# A nanobody on a phage morphogenesis protein: a residue-by-residue walk-through

The target is an HK97-gp10 family putative phage morphogenesis protein from *Christensenella*, and the binder is a nanobody, a single antibody domain that makes contact mainly through three loops, CDR1 to CDR3. Everything said here about structure and binding is computed, not measured.

Target sequence: MRLEVGGLEDMLMSMQQMARVPTTVIDGMLNAEADVIVEAQKESGRRHGLHKTGSMLNSIKKGKAKVGGANAYIDVRPTGRNAESGSLNTEVAFVKEYGARGVPAAPFIQEANEKKADEAAEKAADVYDEWLDSLY

Starting binder sequence: QVQLVESGGGLVQPGGSLRLSCAASRSLSGIYLWGWYRQAPGKERESVASHRFFRKATYADSVKGRFTISRDNAKNTVYLQMNSLKPEDTAVYYCTTGSIDDPDPSWGQGTQVTVSS

Co-folded model of the target and the binder:
Amino acid sequence: MRLEVGGLEDMLMSMQQMARVPTTVIDGMLNAEADVIVEAQKESGRRHGLHKTGSMLNSIKKGKAKVGGANAYIDVRPTGRNAESGSLNTEVAFVKEYGARGVPAAPFIQEANEKKADEAAEKAADVYDEWLDSLY
Amino acid sequence: QVQLVESGGGLVQPGGSLRLSCAASRSLSGIYLWGWYRQAPGKERESVASHRFFRKATYADSVKGRFTISRDNAKNTVYLQMNSLKPEDTAVYYCTTGSIDDPDPSWGQGTQVTVSS
């Protein structure tokens, strides 16, 4: 999953305003979102009983924030190989999310993202507001 | 200091609609807040709608569901769409902005909205 700051409708104004925000603050905002989403996906996965599929849920991690390109973003995804099956944890998660022959879908990623989207955005906004307060 | 010019007010019947506009005298950078406030005669100025950068817009309970704050990026203009207007919405409406360059908010002269049956 790729997390970004701002929405599409605010893209032009957000880019103009983003130029005034230090890259360290943008990095902190992305990390705050990612921390919420990592825990949300693990919790949703546990509710779906997916903690029984080896190490897949524990492999869910945030990457490094990328702030120097056209968009600032951070990725949240399963990492490494599953200790039980030897498959990539991203493949294990894909099969669980979307289902396969004989495996019903358990969309733990979509449910987590939808459930916690507002909280993740609020945590990022808290980082931005903390920086604003430090200016005065 | 930037100047804000509100427009679009007028006289409207109950149940009617108006769209208020707020134009800045110059291009603004570092904006973290826009807001709409109103003041009826003999009352204190009250917040109507507010949009802080990176957060969802918030509305006074008395206008929630009827009023919408929005922006036209091409025109550098912020709007307040007011639907299902009631006599108690009668007031002078002001817009304001907050910028990282100027910690004190700017206010315009306001635009009169009168809802009369």

Numbering runs sequentially along each chain. The starting nanobody is modelled against a helical surface and a nearby loop of the target. CDR2 does much of the work. Its Phe54 sits among the target's Val5, Met18, Met29, Ala125 and Tyr128, while its neighbors Arg52, Arg55 and Lys56 form salt bridges with an acidic stretch: Asp129 for Arg52; Glu122, Asp126 and Asp129 for Arg55; Asp118 for Lys56. Phe53 lies against Gln17 and Tyr128. In CDR1, Tyr32 rests on Tyr128 and Leu132, the Ile31 backbone hydrogen-bonds to Gln17, and Ser29 hydrogen-bonds to Arg20. In CDR3, Ile100 meets Arg20, Trp131 and Leu135, Asp101 pairs with Arg20, and Pro103 touches Tyr136. This design is the first template; each step below is compared with the template of the moment.

**Step 1.** The swap is S29P, in CDR1. Binding-wise, the S29P variant is predicted to be essentially unchanged. Ser29 hydrogen-bonds to the target's Arg20; Pro29 gives that up and rests on Gln16 instead. The lost hydrogen bond probably contributes little. The template stays as it was.

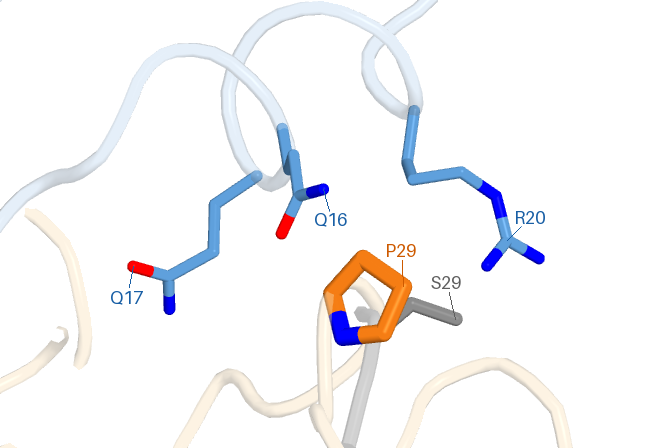
Close-up of S29P, with the old side chain in gray, the new one in orange and the target's Gln16, Gln17 and Arg20 in blue. Only one of the repeated predictions is pictured each time, with dashes for its possible hydrogen bonds; the text counts only contacts that most of the models share.

**Step 2.** Two swaps come together, I31R/F53D. With both in place, the binder is predicted to fall far behind the template. Ile31 offers a backbone hydrogen bond to the target's Gln17, and Phe53 lies on Gln17 and Tyr128. The variant has no reliable modelled placement, so its new contacts are unknown. A charge may suit position 53 poorly, but the pair can't be separated. Neither swap is kept.

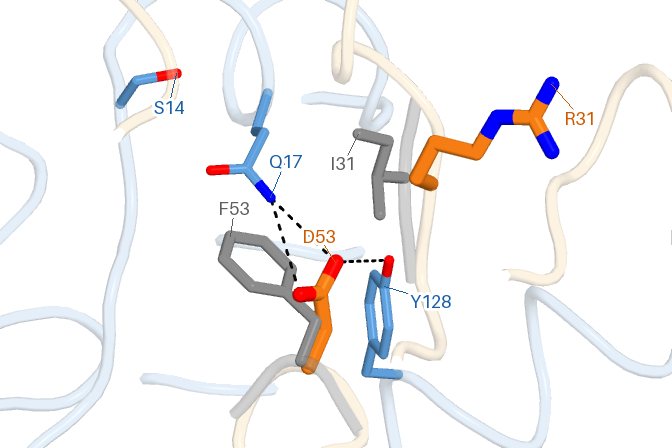
Close-up of I31R/F53D, with the target's Ser14, Gln17 and Tyr128.

**Step 3.** Next is F54W, at the center of CDR2. With F54W, this binder is predicted to grip the target much worse. Phe54 is surrounded by the target's Val5, Met18, Met29, Ala125 and Tyr128. Tryptophan is also aromatic and greasy, but bulkier, and may be too large for this space. The model can't place the variant dependably, so that remains a guess. Phe54 stays in the template.

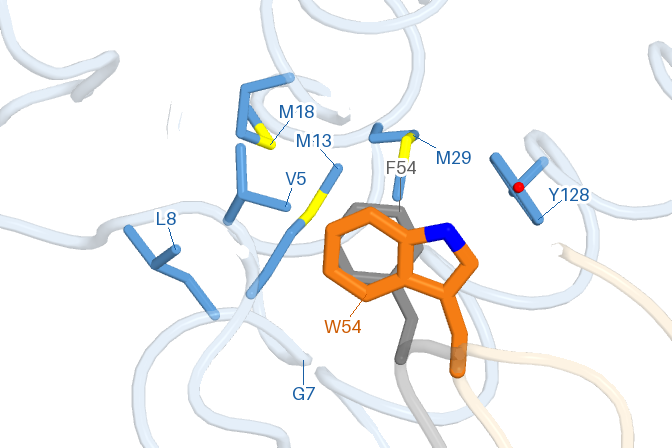
Close-up of F54W, with the target's Val5, Gly7, Leu8, Met13, Met18, Met29 and Tyr128.

**Step 4.** Now for R55Y, one residue along in CDR2: predicted binding to the target gets much worse. Arg55 forms salt bridges with the target's Glu122, Asp126 and Asp129, and its side chain hydrogen-bonds to the backbone of Ala125. Tyrosine carries no positive charge to answer those acids, which likely explains the drop, though the variant has no trustworthy pose. Arg55 is retained.

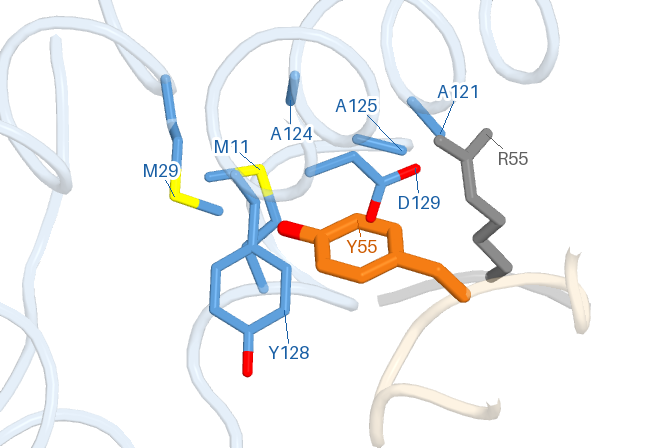
Close-up of R55Y, with the target's Met11, Met29, Ala121, Ala124, Ala125, Tyr128 and Asp129.

**Step 5.** The pair is G30S/F53R. Binding-wise, this variant is predicted to be severely impaired. Gly30 makes only slight contact with the target's Gln17 and Arg20, while Phe53 rests on Gln17 and Tyr128. Again a charge replaces the ring at position 53, and again that may be unfavorable, but a second swap clouds the reading and the model settles on no clear arrangement. The template is unchanged.

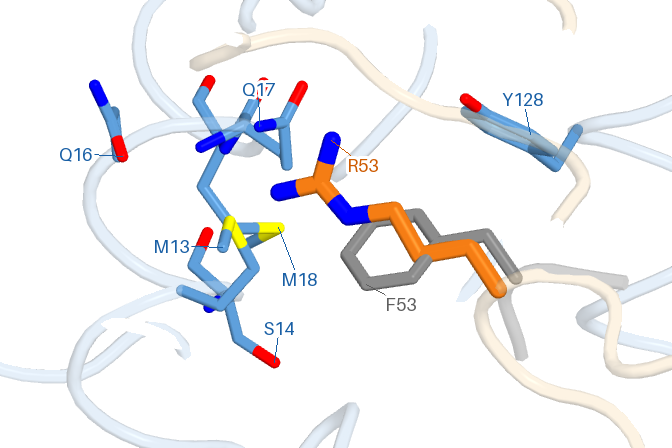
Close-up of F53R from the G30S/F53R pair, laid onto the earlier design's pose, with the target's Met13, Ser14, Gln16, Gln17, Met18 and Tyr128.

**Step 6.** The swap is L28T, at the edge of CDR1. With L28T in place, the binder is predicted to outperform the template. Leu28 brushes the target's Gln16 and Gln17; Thr28 brushes only Gln17, so its own contacts don't explain the gain. Elsewhere, Phe54 now also meets Gly6, and the Asn73 side chain hydrogen-bonds to the backbone of Leu12. These may help. L28T is carried forward.

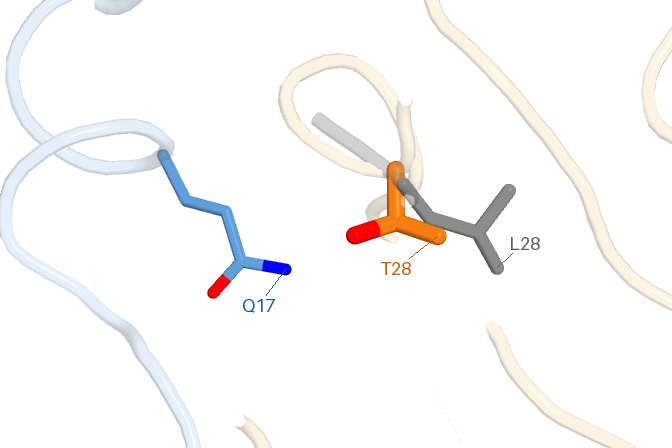
Close-up of L28T, with the target's Gln17.

**Step 7.** R52N changes a charged CDR2 residue. With R52N, this binder is predicted to grip the target far less well. Arg52 forms a salt bridge with the target's Asp129. Asparagine is polar but uncharged, so it can't replace that pairing, a likely reason for the fall. No dependable pose shows what Asn52 does instead. The template keeps Arg52.

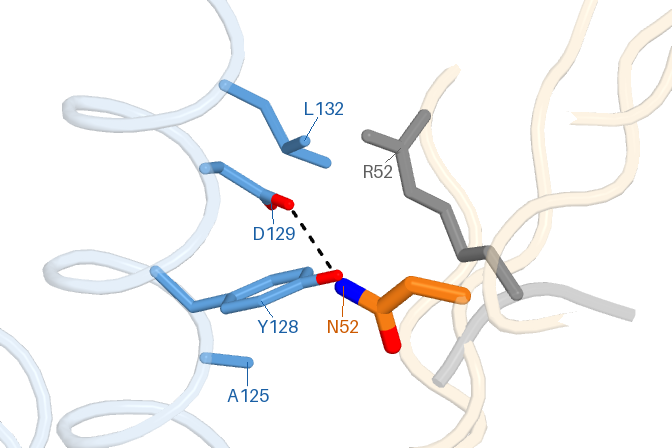
Close-up of R52N, with the target's Ala125, Tyr128, Asp129 and Leu132.

**Step 8.** The walk returns to position 55 with R55G. Here, predicted binding to the target again gets much worse. Arg55 bridges to the target's Glu122, Asp126 and Asp129 and lies along Ala125. Glycine has no side chain, so both the charge and the bulk disappear, which plausibly accounts for the loss. The modelled pose is too uncertain to read further. Arg55 remains.

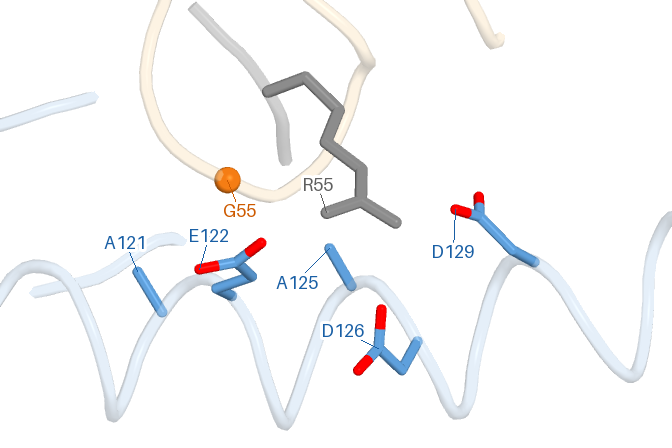
Close-up of R55G, with the target's Ala121, Glu122, Ala125, Asp126 and Asp129.

**Step 9.** R55L puts a greasy side chain at the same position. Binding-wise, the R55L variant is predicted to be badly impaired. Leucine has bulk that could lie against the target's Ala125, but nothing to pair with Glu122, Asp126 and Asp129. The missing charge is the likely problem, although the variant's placement is unreliable. The template still carries Arg55.

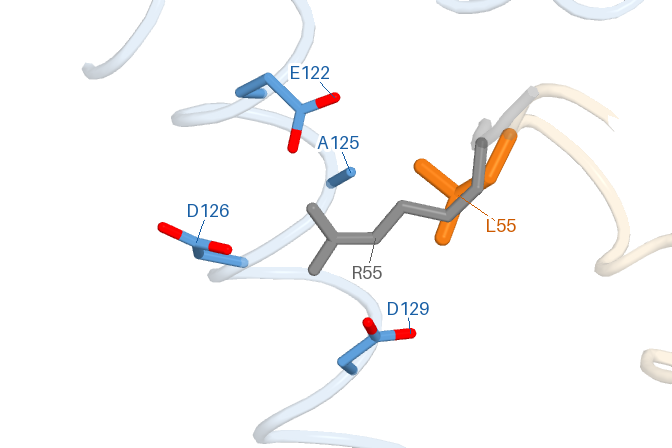
Close-up of R55L, laid onto the earlier design's pose, with the target's Glu122, Ala125, Asp126 and Asp129.

**Step 10.** R55M/D101M alters CDR2 and CDR3 at once. With both in place, the binder is predicted to trail the template by a wide margin. Arg55 meets the target's acidic trio, and Asp101 forms a salt bridge with Arg20, plus a backbone hydrogen bond to Tyr136. Methionine is uncharged, so both sets of salt bridges are probably lost. With no firm pose, the damage can't be divided between them. Neither swap is kept.

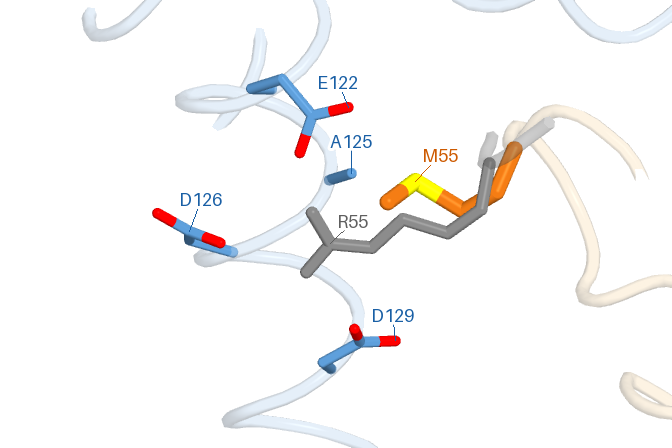
Close-up of R55M from the R55M/D101M pair, laid onto the earlier design's pose, with the target's Glu122, Ala125, Asp126 and Asp129.

**Step 11.** F53N is tried alone. With F53N, this binder is predicted to grip the target better. Phe53 lies on the target's Met13, Gln17 and Tyr128; Asn53 touches only Tyr128 but adds a hydrogen bond to it. A small, polar, uncharged side chain seems to suit this spot, even though Arg71 loses its hydrogen bond to the Leu12 backbone. F53N joins L28T in the template.

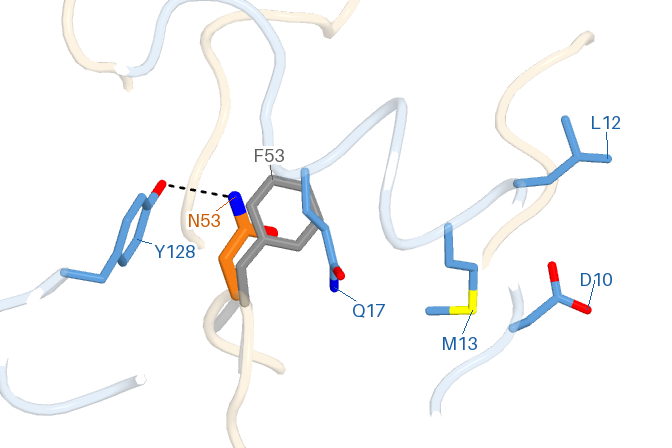
Close-up of F53N, with the target's Asp10, Leu12, Met13, Gln17 and Tyr128.

**Step 12.** S29Y goes back to CDR1. On this swap, predicted binding to the target stays about where it was. In the current template Ser29 makes only light contact with the target's Gln16 and Arg20; Tyr29 lies more fully on Gln16. The added contact appears to bring little, perhaps because this position matters little. The template keeps Ser29.

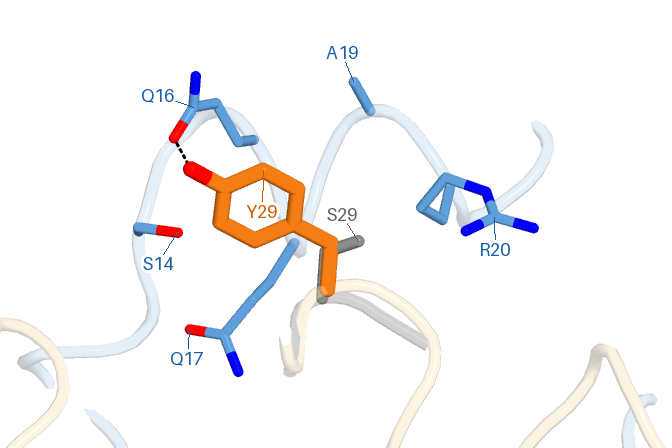
Close-up of S29Y, with the target's Ser14, Gln16, Gln17, Ala19 and Arg20.

**Step 13.** Y32L replaces a CDR1 aromatic. Binding-wise, the Y32L variant is predicted to be greatly impaired. Tyr32 rests on the target's Tyr128 and Leu132. Leucine is greasy too, but has no aromatic ring to set against them, which may be what hurts. The variant's pose is not dependable enough to confirm it. Tyr32 stays.

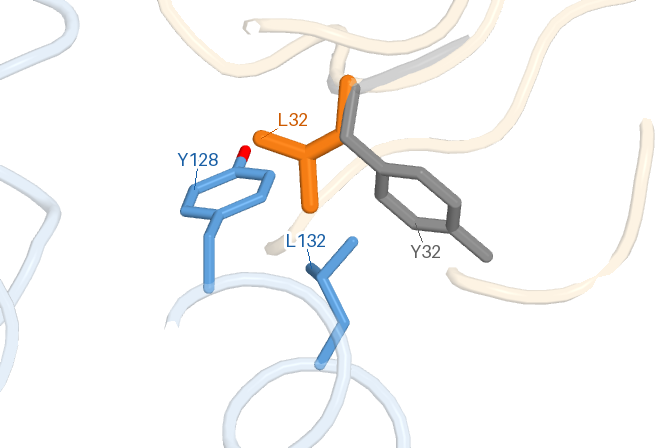
Close-up of Y32L, with the target's Tyr128 and Leu132.

**Step 14.** The swap is F54I. With it in place, the binder is predicted to underperform the template, clearly though not drastically. Here a pose is available: Ile54 still meets the target's Met13, Met29, Ala125 and Tyr128, but Phe54's contacts with Val5 and Gly6 are gone. The smaller side chain probably fills the space less well. New contacts from Ser29 to Arg20 and Arg71 to the Leu12 backbone don't make up for it. Phe54 is retained.

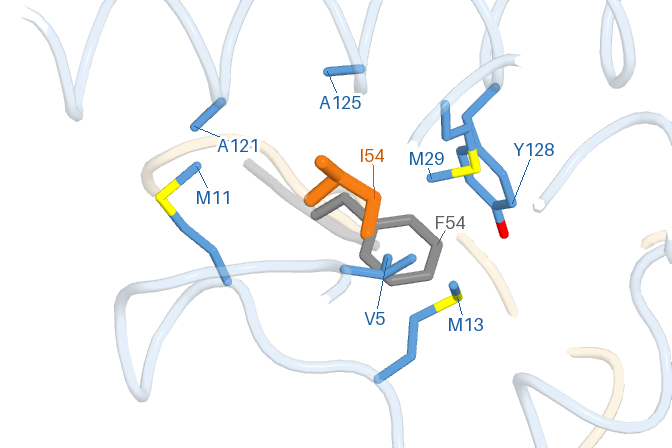
Close-up of F54I, with the target's Val5, Met11, Met13, Met29, Ala121, Ala125 and Tyr128.

**Step 15.** Y32F removes only the hydroxyl of Tyr32. With Y32F, this binder is predicted to grip the target about the same. Phe32 keeps the contacts with the target's Tyr128 and Leu132, and Ser29 now also rests on Arg20. The ring, rather than the hydroxyl, seems to be the useful part. The template keeps Tyr32.

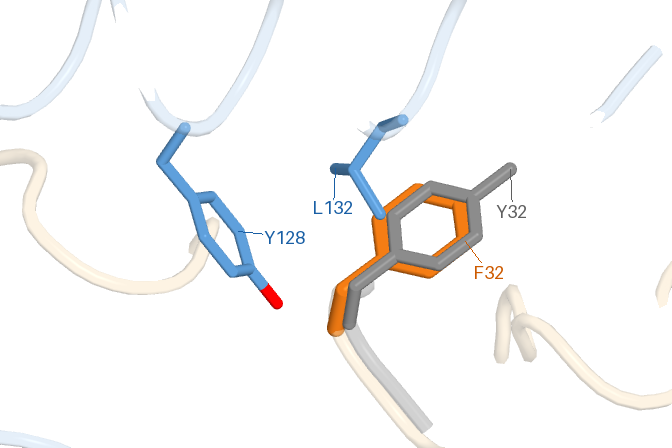
Close-up of Y32F, with the target's Tyr128 and Leu132.

**Step 16.** N53W/I100M joins a CDR2 swap to one in CDR3. For this pair, predicted binding to the target gets much worse. Trp53 gains the target's Met13 and Gln17 but loses the hydrogen bond to Tyr128. Met100 keeps Arg20, Trp131 and its backbone bond to Tyr136, exchanging Leu135 for Leu132. Tyr32 also leaves Tyr128. These contacts don't fully explain so large a drop, nor show which swap causes it. Neither is kept.

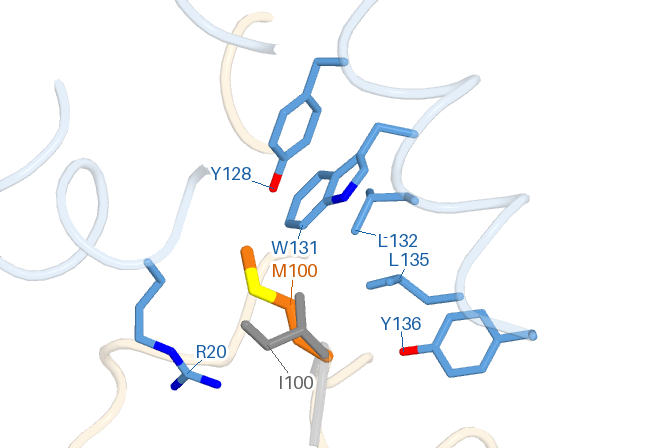
Close-up of I100M from the N53W/I100M pair, with the target's Arg20, Tyr128, Trp131, Leu132, Leu135 and Tyr136.

**Step 17.** R55V tests another uncharged side chain. Binding-wise, the R55V variant is predicted to be severely impaired. Valine can't form the salt bridges Arg55 makes with the target's Glu122, Asp126 and Asp129, nor its side-chain hydrogen bond to the Ala125 backbone. Lost charge is again the likely reason, though no convincing pose emerges. Arg55 stays.

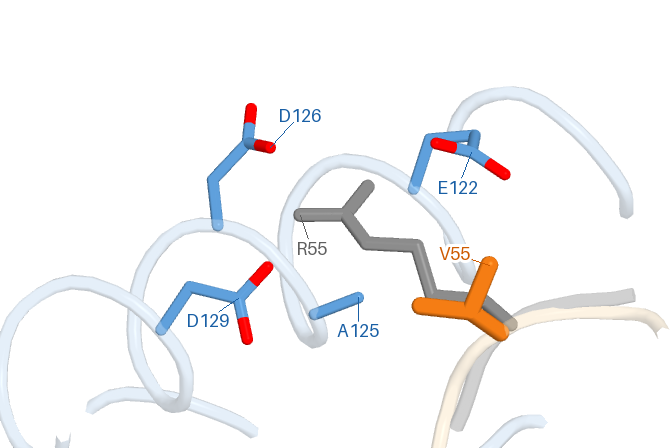
Close-up of R55V, laid onto the earlier design's pose, with the target's Glu122, Ala125, Asp126 and Asp129.

**Step 18.** The pair is K56R/S99D. With both in place, the binder is predicted to outperform the template. Arg56 keeps the salt bridge to the target's Asp118, and position 99 has no steady contact before or after. Elsewhere, Phe54 also reaches Met18, the Ala57 backbone hydrogen-bonds to Asp10, and Ile69 meets Met11. These gains may contribute, but the credit can't be assigned to either swap. Both are carried forward.

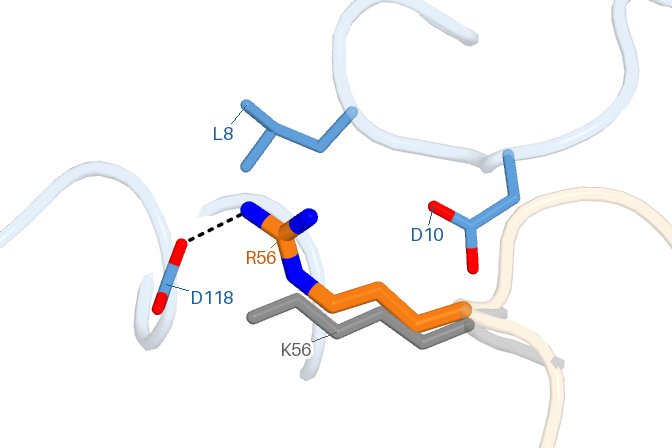
Close-up of K56R from the K56R/S99D pair, with the target's Leu8, Asp10 and Asp118.

The overall best is therefore the start plus L28T/F53N/K56R/S99D, predicted to bind far better than the starting design.

Final binder sequence: QVQLVESGGGLVQPGGSLRLSCAASRSTSGIYLWGWYRQAPGKERESVASHRNFRRATYADSVKGRFTISRDNAKNTVYLQMNSLKPEDTAVYYCTTGDIDDPDPSWGQGTQVTVSS

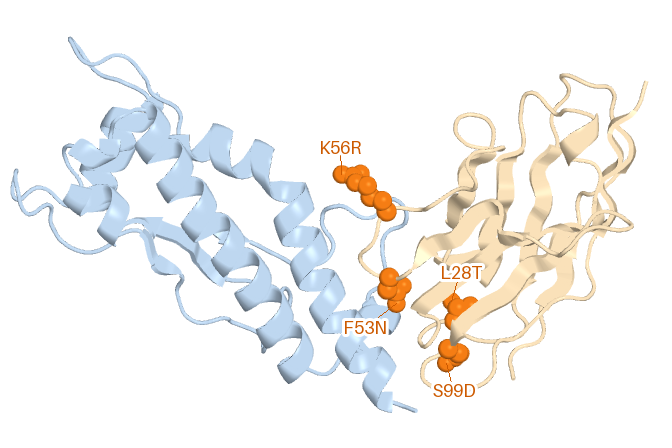
The whole final complex, with the target in pale blue, the binder in pale orange and the side chains that differ from the start as orange spheres.

What does this target want from a binder? Above all, the predictions favor positive charge facing its acidic stretch. Position 55 wants arginine: tyrosine, glycine, leucine and valine each fail badly alone, and methionine fails alongside a second swap. Arginine is also favored at 52, where asparagine does poorly. At 56, lysine and arginine both pair with Asp118, but arginine's advantage is unproven because it arrived with S99D.

Between those charges, position 54 wants phenylalanine, with isoleucine weaker and tryptophan much worse. Position 32 wants an aromatic ring, tyrosine or phenylalanine, rather than leucine. Position 53 favors asparagine over phenylalanine; aspartate, arginine and tryptophan there all accompany large losses, but always with a partner swap, so caution about them is provisional.

Position 29 is forgiving, and threonine at 28 is favored for reasons the contacts leave unclear. In CDR3, Ile100 and Asp101 make contacts worth keeping, though neither has been tested alone. The predictions advise against removing the arginines at 52 and 55, or trading the rings at 32 and 54 for aliphatic side chains.